# Nanobody mutations at a strand-and-loop site on a DUF427 protein

Exposed backbone, small hydrophobic side chains and charged groups lie close together at this site, on a DUF427 domain-containing protein from Dikarya. A binder must cover the nonpolar surface while compensating the polar groups for any water it displaces. All structures and outcomes described here are predictions from modelling, with no experimental test behind them.

Target sequence: MSCATAKIGKTVLAKTDQWECVEGNVYFPRSSLQDSTGAFSLVKCDASTHCPWKGKASYYDIVIAETETVISEAAWYYEEPYKAAQNIKDYIAFYKNKVDVVVVVE

Starting nanobody (VHH) sequence: QVQLVESGGGLVQSGDSLRLSCTASGRDIDIPVMGWYRQAPGKRRELVADIGRRGRIKYADSVKGRFTISRDNTKDTVYLQMNSLKPEDTAVYYCNAIDLRYAYKYWGKGTQVTVSS

Here is the predicted structure of the unmutated complex.
Amino acid sequence: MSCATAKIGKTVLAKTDQWECVEGNVYFPRSSLQDSTGAFSLVKCDASTHCPWKGKASYYDIVIAETETVISEAAWYYEEPYKAAQNIKDYIAFYKNKVDVVVVVE
Amino acid sequence: QVQLVESGGGLVQSGDSLRLSCTASGRDIDIPVMGWYRQAPGKRRELVADIGRRGRIKYADSVKGRFTISRDNTKDTVYLQMNSLKPEDTAVYYCNAIDLRYAYKYWGKGTQVTVSS
């Protein structure tokens, strides 16, 4: 059973058996986010970047409720990707130096 | 919307102290974290300190022992006491607040701190 998981410490941010992998980054569907538990929040920040073929990326900080820890600019998504990147529209990717992203393929 | 009102910047000499304050206001705000960032010319904006509603505090290594952050939760006000200021502390200091009601990170307009040698 294949599974992708994103965590910070013991806090699970996302877990799914369906994801996209683009340029070595794991893109999680929004339905896989565990944000309804109240253990963390995704907080939109002003940062953005531009990719010539994917489009404009928007960014989140991650706030861990228990510790009140803020992980700045830790995740990104494409709200309006260009045609070639429609498969990751609104999916969320996490920086691996800030978030523990593990993929198990069986 | 959250509005952030900053005060307390200025021009001082090396070794002096300054105290910054910033008040967050708005309808139905929920502000678990407030803090201070700074940006010197030609550099990226960097965290100076932040403070959680329940008292968790984080400092940048460059300011530990010299700066003290505090907050008054009844007024949604954050303070930064800056002691033993150095020329490398010269920057625009920005108040920052995280509002969970709207899931957004807000910034003040910034206040200049200049430390002459």
């Amino acid at each position: 059973m294949s599974c992708a998981t994103a965590k910070i410490g013991k806090t699970v941010l996302a877990k799914t058996d369906q994801w996209e992998c683009v340029e070595g980054n794991v893109y999680f569907p929004r339905s896989s986010l565990q944000d309804s538990t109240g253990a963390f929040s995704l907080v939109k920040c002003d940062a953005s970047t531009h990719c010539p073929w994917k489009g404009k990326a928007s960014y989140y900080d991650i706030v861990i409720a228990e510790t009140e820890t803020v992980i700045s600019e830790a995740a990104w998504y494409y709200e309006e990707p260009y045609k070639a990147a429609q498969n990751i529209k609104d999916y969320i990717a996490f920086y691996k130096n800030k978030v523990d992203v593990v993929v198990v393929v069986e | 919307q959250v509005q952030l009102v900053e005060s307390g910047g200025g021009l001082v000499q090396s070794g002096d102290s300054l105290r910054l304050s910033c008040t967050a206001s708005g309808r139905d705000i929920d502000i678990p974290v407030m803090g201070w960032y700074r940006q010197a010319p030609g550099k990226r904006r960097e965290l100076v300190a932040d403070i959680g509603r329940r008292g968790r505090i984080k400092y940048a290594d460059s300011v530990k022992g010299r700066f003290t952050i505090s907050r008054d939760n009844t007024k949604d006000t954050v303070y930064l006491q800056m002691n033993s200021l150095k020329p490398e502390d010269t920057a625009v200091y920005y108040c920052n607040a995280i509002d969970l009601r709207y899931a957004y990170k807000y910034w003040g307009k910034g206040t200049q701190v200049t430390v002459s040698s």

Numbering is sequential along each chain and follows no antibody scheme. Target residues are identified as such, and all others belong to the nanobody. Each variant is made from, and compared with, the running best, which is initially the starting design.

## CDR2 and CDR3 on either side of the site

R54N replaces a CDR2 arginine that packs and forms a salt bridge with target Glu68. Arg54 also hydrogen-bonds to Glu68 through its own backbone, and to the backbone of target Ala65 and Glu66. The variant ranks worse and cannot be placed reliably on the target. Short, polar asparagine may offer too little nonpolar surface to lie against this loop.

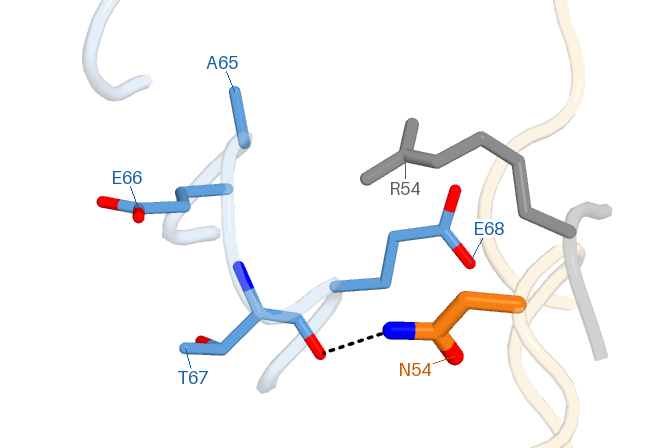
R54N near target Ala65, Glu66, Thr67 and Glu68, with the old side chain gray, the new one orange and target residues blue. These views use one predicted model apiece and draw its polar contacts as dashes; the discussion ignores those that don't recur across predictions.

In CDR3, Y104M removes a tyrosine that rests on target Lys44 and hydrogen-bonds to target Asp46. The ranking hardly moves. Methionine only grazes target Val43, and the backbone bonds from Ala103 and Lys105 to target Lys44 disappear. Ile98 loses target Val43, but Lys105 gains it and Leu100 meets target Val63, which may compensate.

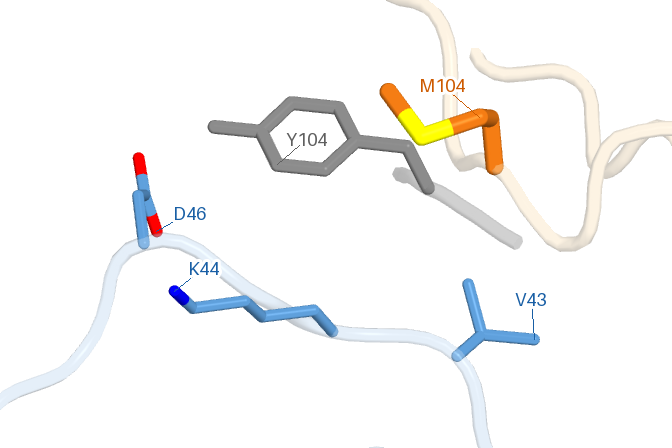
Y104M beside target Val43, Lys44 and Asp46.

Arg56 in CDR2 hydrogen-bonds to the backbone of target Thr67. R56M is predicted to bind far worse, and its pose is uncertain. Methionine keeps much of the length but has no charge or side-chain donor, either of which could matter beside an acidic loop.

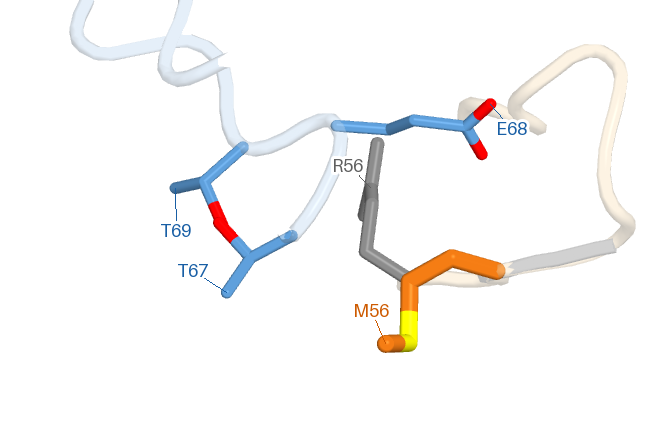
R56M, laid onto the earlier design's pose, with target Thr67, Glu68 and Thr69.

G55A adds a methyl group where the nanobody only brushes target Glu68. No real change is expected. Alanine stays equally peripheral, and Arg56 loses its bond to target Thr67, suggesting that this bond alone does not explain the value of that arginine.

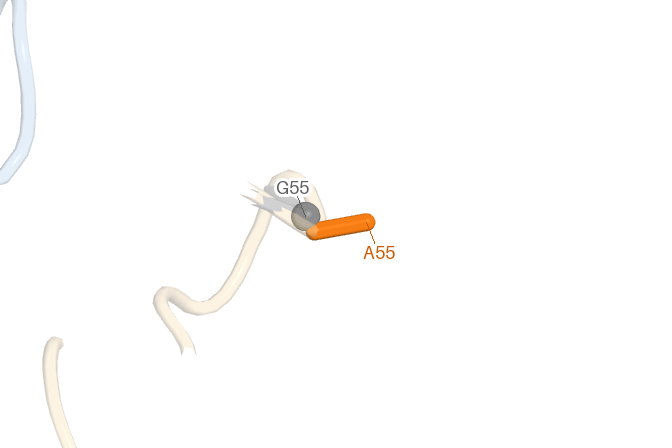
G55A, with no target residue close enough to be drawn.

Y104H and K105Y alter neighbors in CDR3. Tyr104 contacts target Lys44 and Asp46, while Lys105 pairs its backbone with target Lys44, lies against target Cys45 and Asp61, and forms a salt bridge with the latter. This variant ranks worse, with no dependable pose. Losing the salt bridge is a plausible cause, although the two mutations cannot be separated.

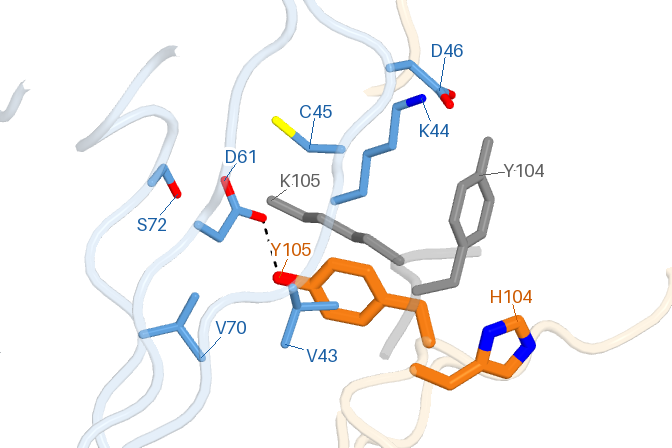
Y104H and K105Y near target Lys44, Cys45, Asp46 and Asp61.

G52A and A103L enlarge two small residues: Gly52 in CDR2 skims target Glu68, and Ala103 in CDR3 pairs its backbone with target Lys44. Together they are expected to help, and the variant becomes the running best. Ala52 now packs against target Glu68, and Leu103 keeps the backbone bond. The methyl group may fill a small gap, but this comparison cannot apportion the gain.

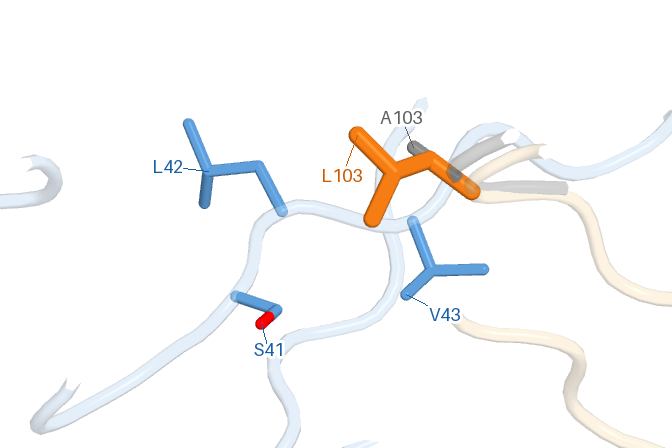
A103L beside target Ser41, Leu42 and Val43.

## CDR3 and CDR1 over the target strands

L103Y puts an aromatic ring on the residue whose backbone pairs with target Lys44. Predicted binding is worse. The backbone bond survives and tyrosine adds packing on target Ser41, so the contacts do not explain the decline.

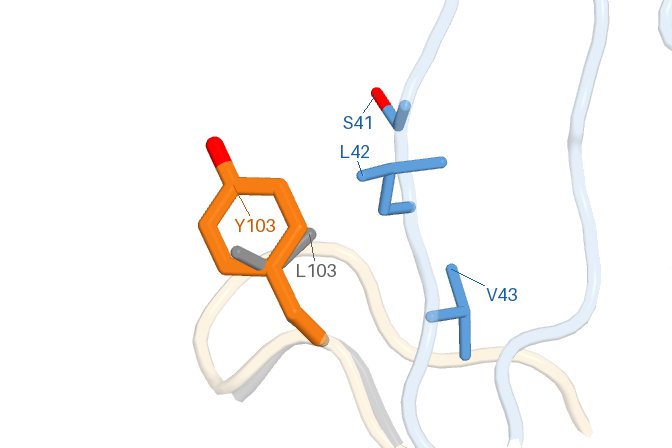
L103Y beside target Ser41, Leu42 and Val43.

P32M and L103P change a CDR1 proline at the fringe of target Glu68 and the same backbone partner of target Lys44. The pair ranks far worse, and no convincing complex emerges. Proline has no amide hydrogen and restricts the backbone, so it could disrupt strand pairing, though Met32 may also contribute.

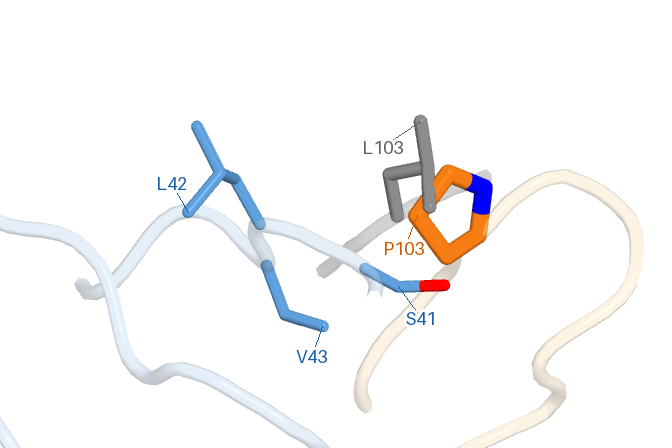
L103P beside target Ser41, Leu42 and Val43.

Y104K replaces the ring that lies on target Lys44, and it is expected to hurt. The new lysine makes only glancing contact with target Val43 and Lys44. Since neutral methionine is tolerated, repulsion between the lysines is a likelier reason than loss of the ring.

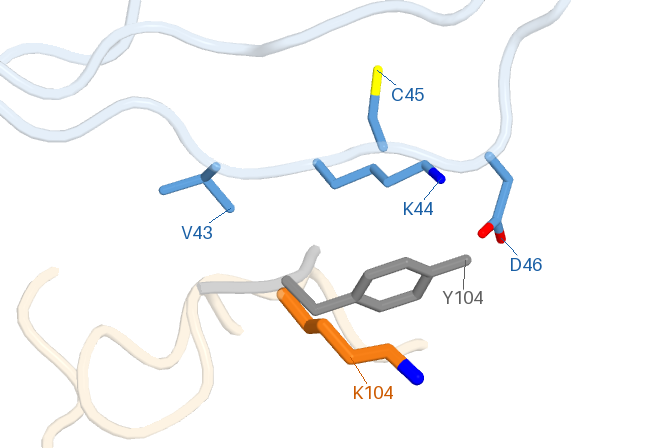
Y104K near target Val43, Lys44, Cys45 and Asp46.

Ile98 sits on a hydrophobic patch of target Val43, Val63 and Val70, with Leu100 lightly touching target Ser41 and Val43. Combining I98L and L100W gives far worse predicted binding and leaves the pose unresolved. Altered branching at 98, the bulk of tryptophan, or both may spoil the fit over the valines.

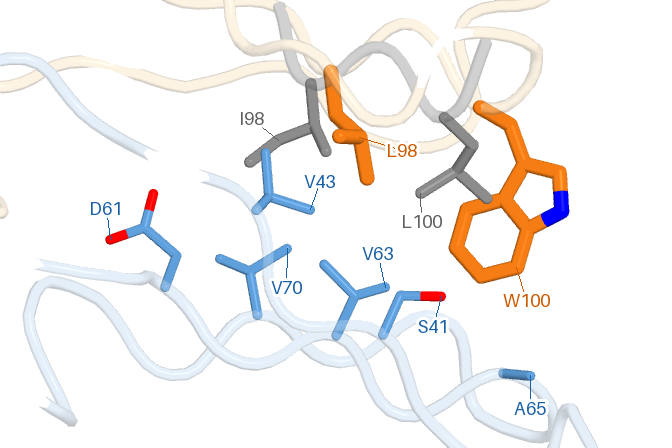
I98L and L100W near target Ser41, Val43, Val63 and Val70.

D99Y changes a CDR3 aspartate with no persistent target contact. The result ranks worse. Tyrosine also stays clear of the target, while Pro32 gains packing on target Glu68. These contacts offer no explanation, though the aspartate may help shape its own loop.

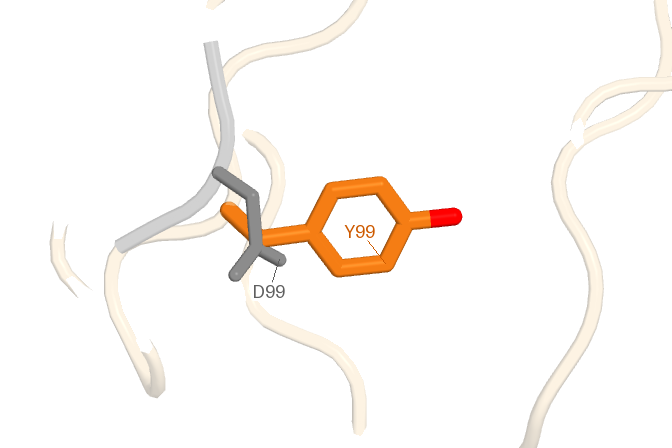
D99Y, with no target residue close enough to be drawn.

V33I lengthens the CDR1 side chain resting on target Val70, and L103G strips the side chain from a backbone partner of target Lys44. A large loss in binding is predicted, with no trustworthy placement. Isoleucine may crowd the interface, or glycine may loosen CDR3.

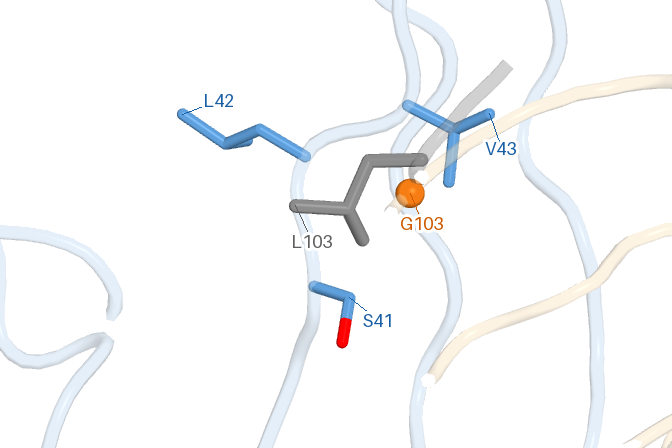
L103G beside target Ser41, Leu42 and Val43.

## The acidic loop and the strand edge

R54I gives up the arginine that bridges to target Glu68 and reaches the backbone of target Ala65 and Glu66. It ranks better and is carried forward as the running best. Ile54 packs on target Thr67 and Glu68 and keeps its backbone bond to Glu68, while Pro32 replaces Ala52 in packing on that glutamate. Taken with the asparagine result, this suggests that compact nonpolar contact can outweigh a salt bridge here.

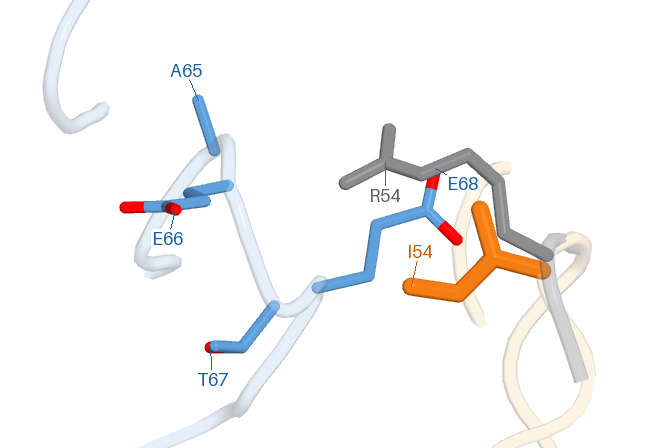
R54I near target Ala65, Glu66, Thr67 and Glu68.

K105R retains the positive charge of a residue that contacts target Lys44, Cys45 and Asp61. The variant ranks about level, so lysine stays. Arginine preserves the backbone bond and the salt bridge but loses packing on target Cys45, consistent with charge mattering more than exact shape.

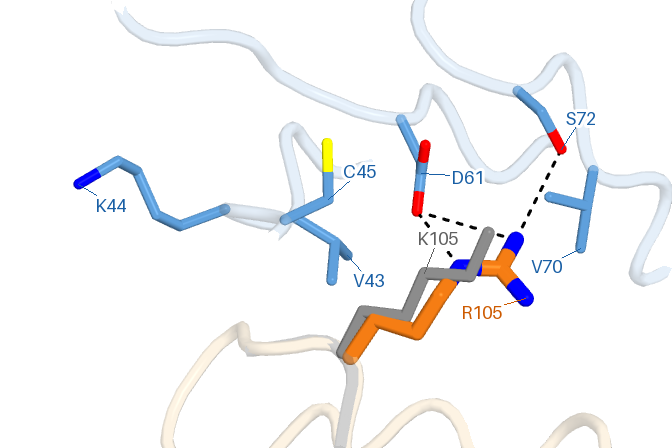
K105R near target Lys44, Cys45 and Asp61.

I54Y and Y104Q replace the isoleucine against target Thr67 and Glu68 and the tyrosine against target Lys44. They are expected to hurt badly, and the complex is poorly defined. Because position 104 accepts methionine, an oversized ring at 54 is the more obvious suspect, but neither mutation is tested alone.

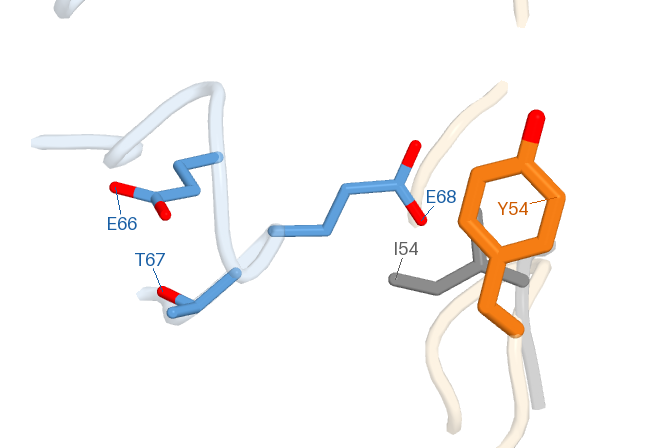
I54Y beside target Glu66, Thr67 and Glu68.

Y102R changes a CDR3 tyrosine that makes no lasting contact with the target. The variant is predicted to bind better and becomes the running best. Arg102 has no stable partner either, although Ala52 regains its packing on target Glu68. Long-range attraction to this acidic site is possible, but the contacts do not establish a cause.

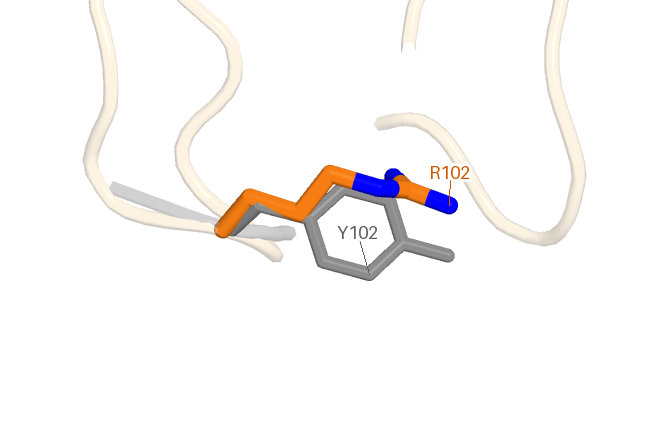
Y102R, with no target residue close enough to be drawn.

Y104N shortens the side chain lying on target Lys44. Predicted binding is essentially unchanged, and tyrosine is retained. Asparagine just reaches target Val43 and Lys44, and Lys105 gains packing on target Asp61. The ring again appears dispensable.

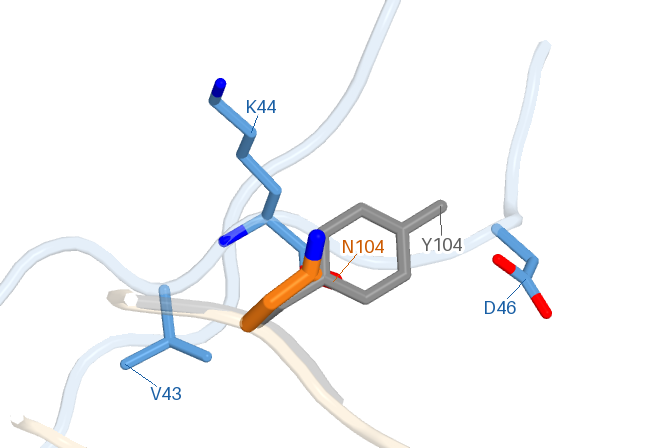
Y104N near target Val43, Lys44 and Asp46.

## The CDR2 surface facing target Glu68

A52G removes the methyl group that packs on target Glu68. This reversion ranks worse. Glycine scarcely meets the glutamate, which also loses packing from Pro32 and Val33 and a salt bridge from Arg53. The comparison isolates a benefit of Ala52, which probably helps seat the glutamate among its neighbors.

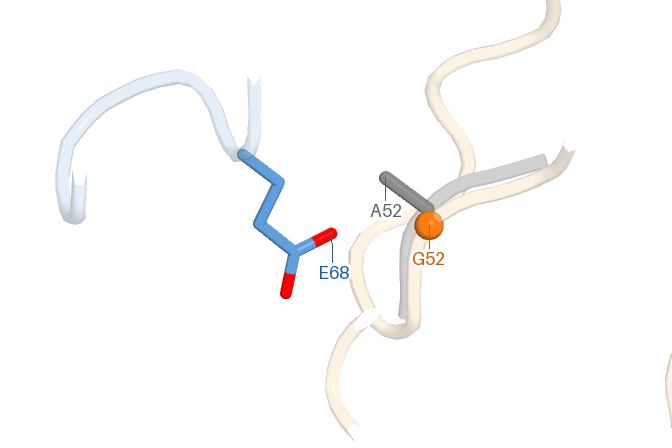
A52G beside target Glu68.

A52N puts a larger, polar group in place of the same methyl against target Glu68. It is expected to hurt. Asparagine gains a hydrogen bond to the backbone of target Thr67, but Glu68 loses its backbone bonds from Arg53 and Ile54 and its packing with Val33. The added bulk probably displaces the loop.

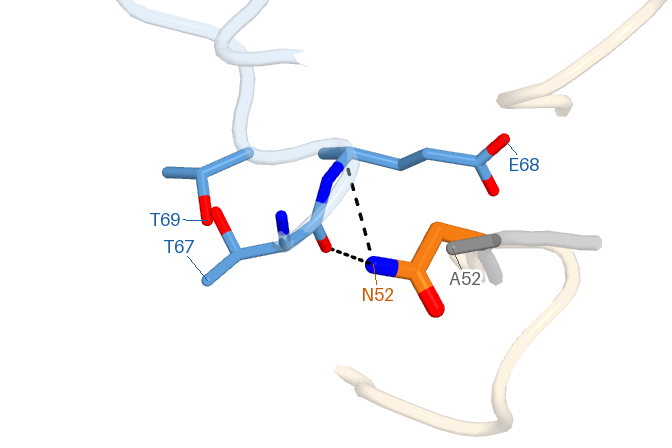
A52N near target Thr67, Glu68 and Thr69.

## The resulting interface

The best design overall carries G52A, R54I, Y102R and A103L. It ranks far better than the start, and its interface is predicted with confidence.

Final sequence: QVQLVESGGGLVQSGDSLRLSCTASGRDIDIPVMGWYRQAPGKRRELVADIARIGRIKYADSVKGRFTISRDNTKDTVYLQMNSLKPEDTAVYYCNAIDLRRLYKYWGKGTQVTVSS

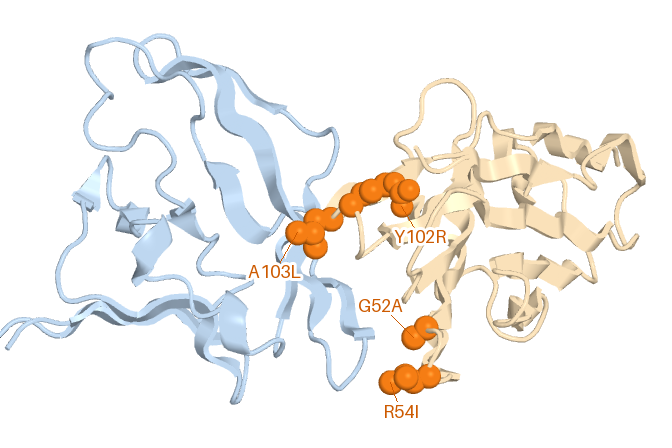
The final complex, with the target pale blue, the nanobody pale orange and side chains that differ from the start as orange spheres.

The predictions favor a close fit around target Glu68, which is enclosed by Pro32, Val33, Ala52 and Ile54 and held by the backbones of Arg53 and Ile54. Position 52 does best with a methyl group and position 54 with a compact hydrophobic side chain. Arg53 supplies a salt bridge, and Arg56 supplies donors for the backbone of target Thr67 and Glu68.

Across the site, the models favor keeping Ile98 on the target's valine patch, backbone pairing from positions 103 and 105 to target Lys44, and a positive charge at 105 for target Asp61. Position 104 accepts tyrosine, methionine or asparagine. Asp99 and Arg102 are preferred despite lacking steady contacts.

The predictions disfavor glycine or asparagine at 52, asparagine at 54, methionine at 56, tyrosine at 99 or 103, and lysine at 104. Proline or glycine at 103, tryptophan at 100 and tyrosine at 54 or 105 also warrant caution, although the evidence against them comes only from paired mutations.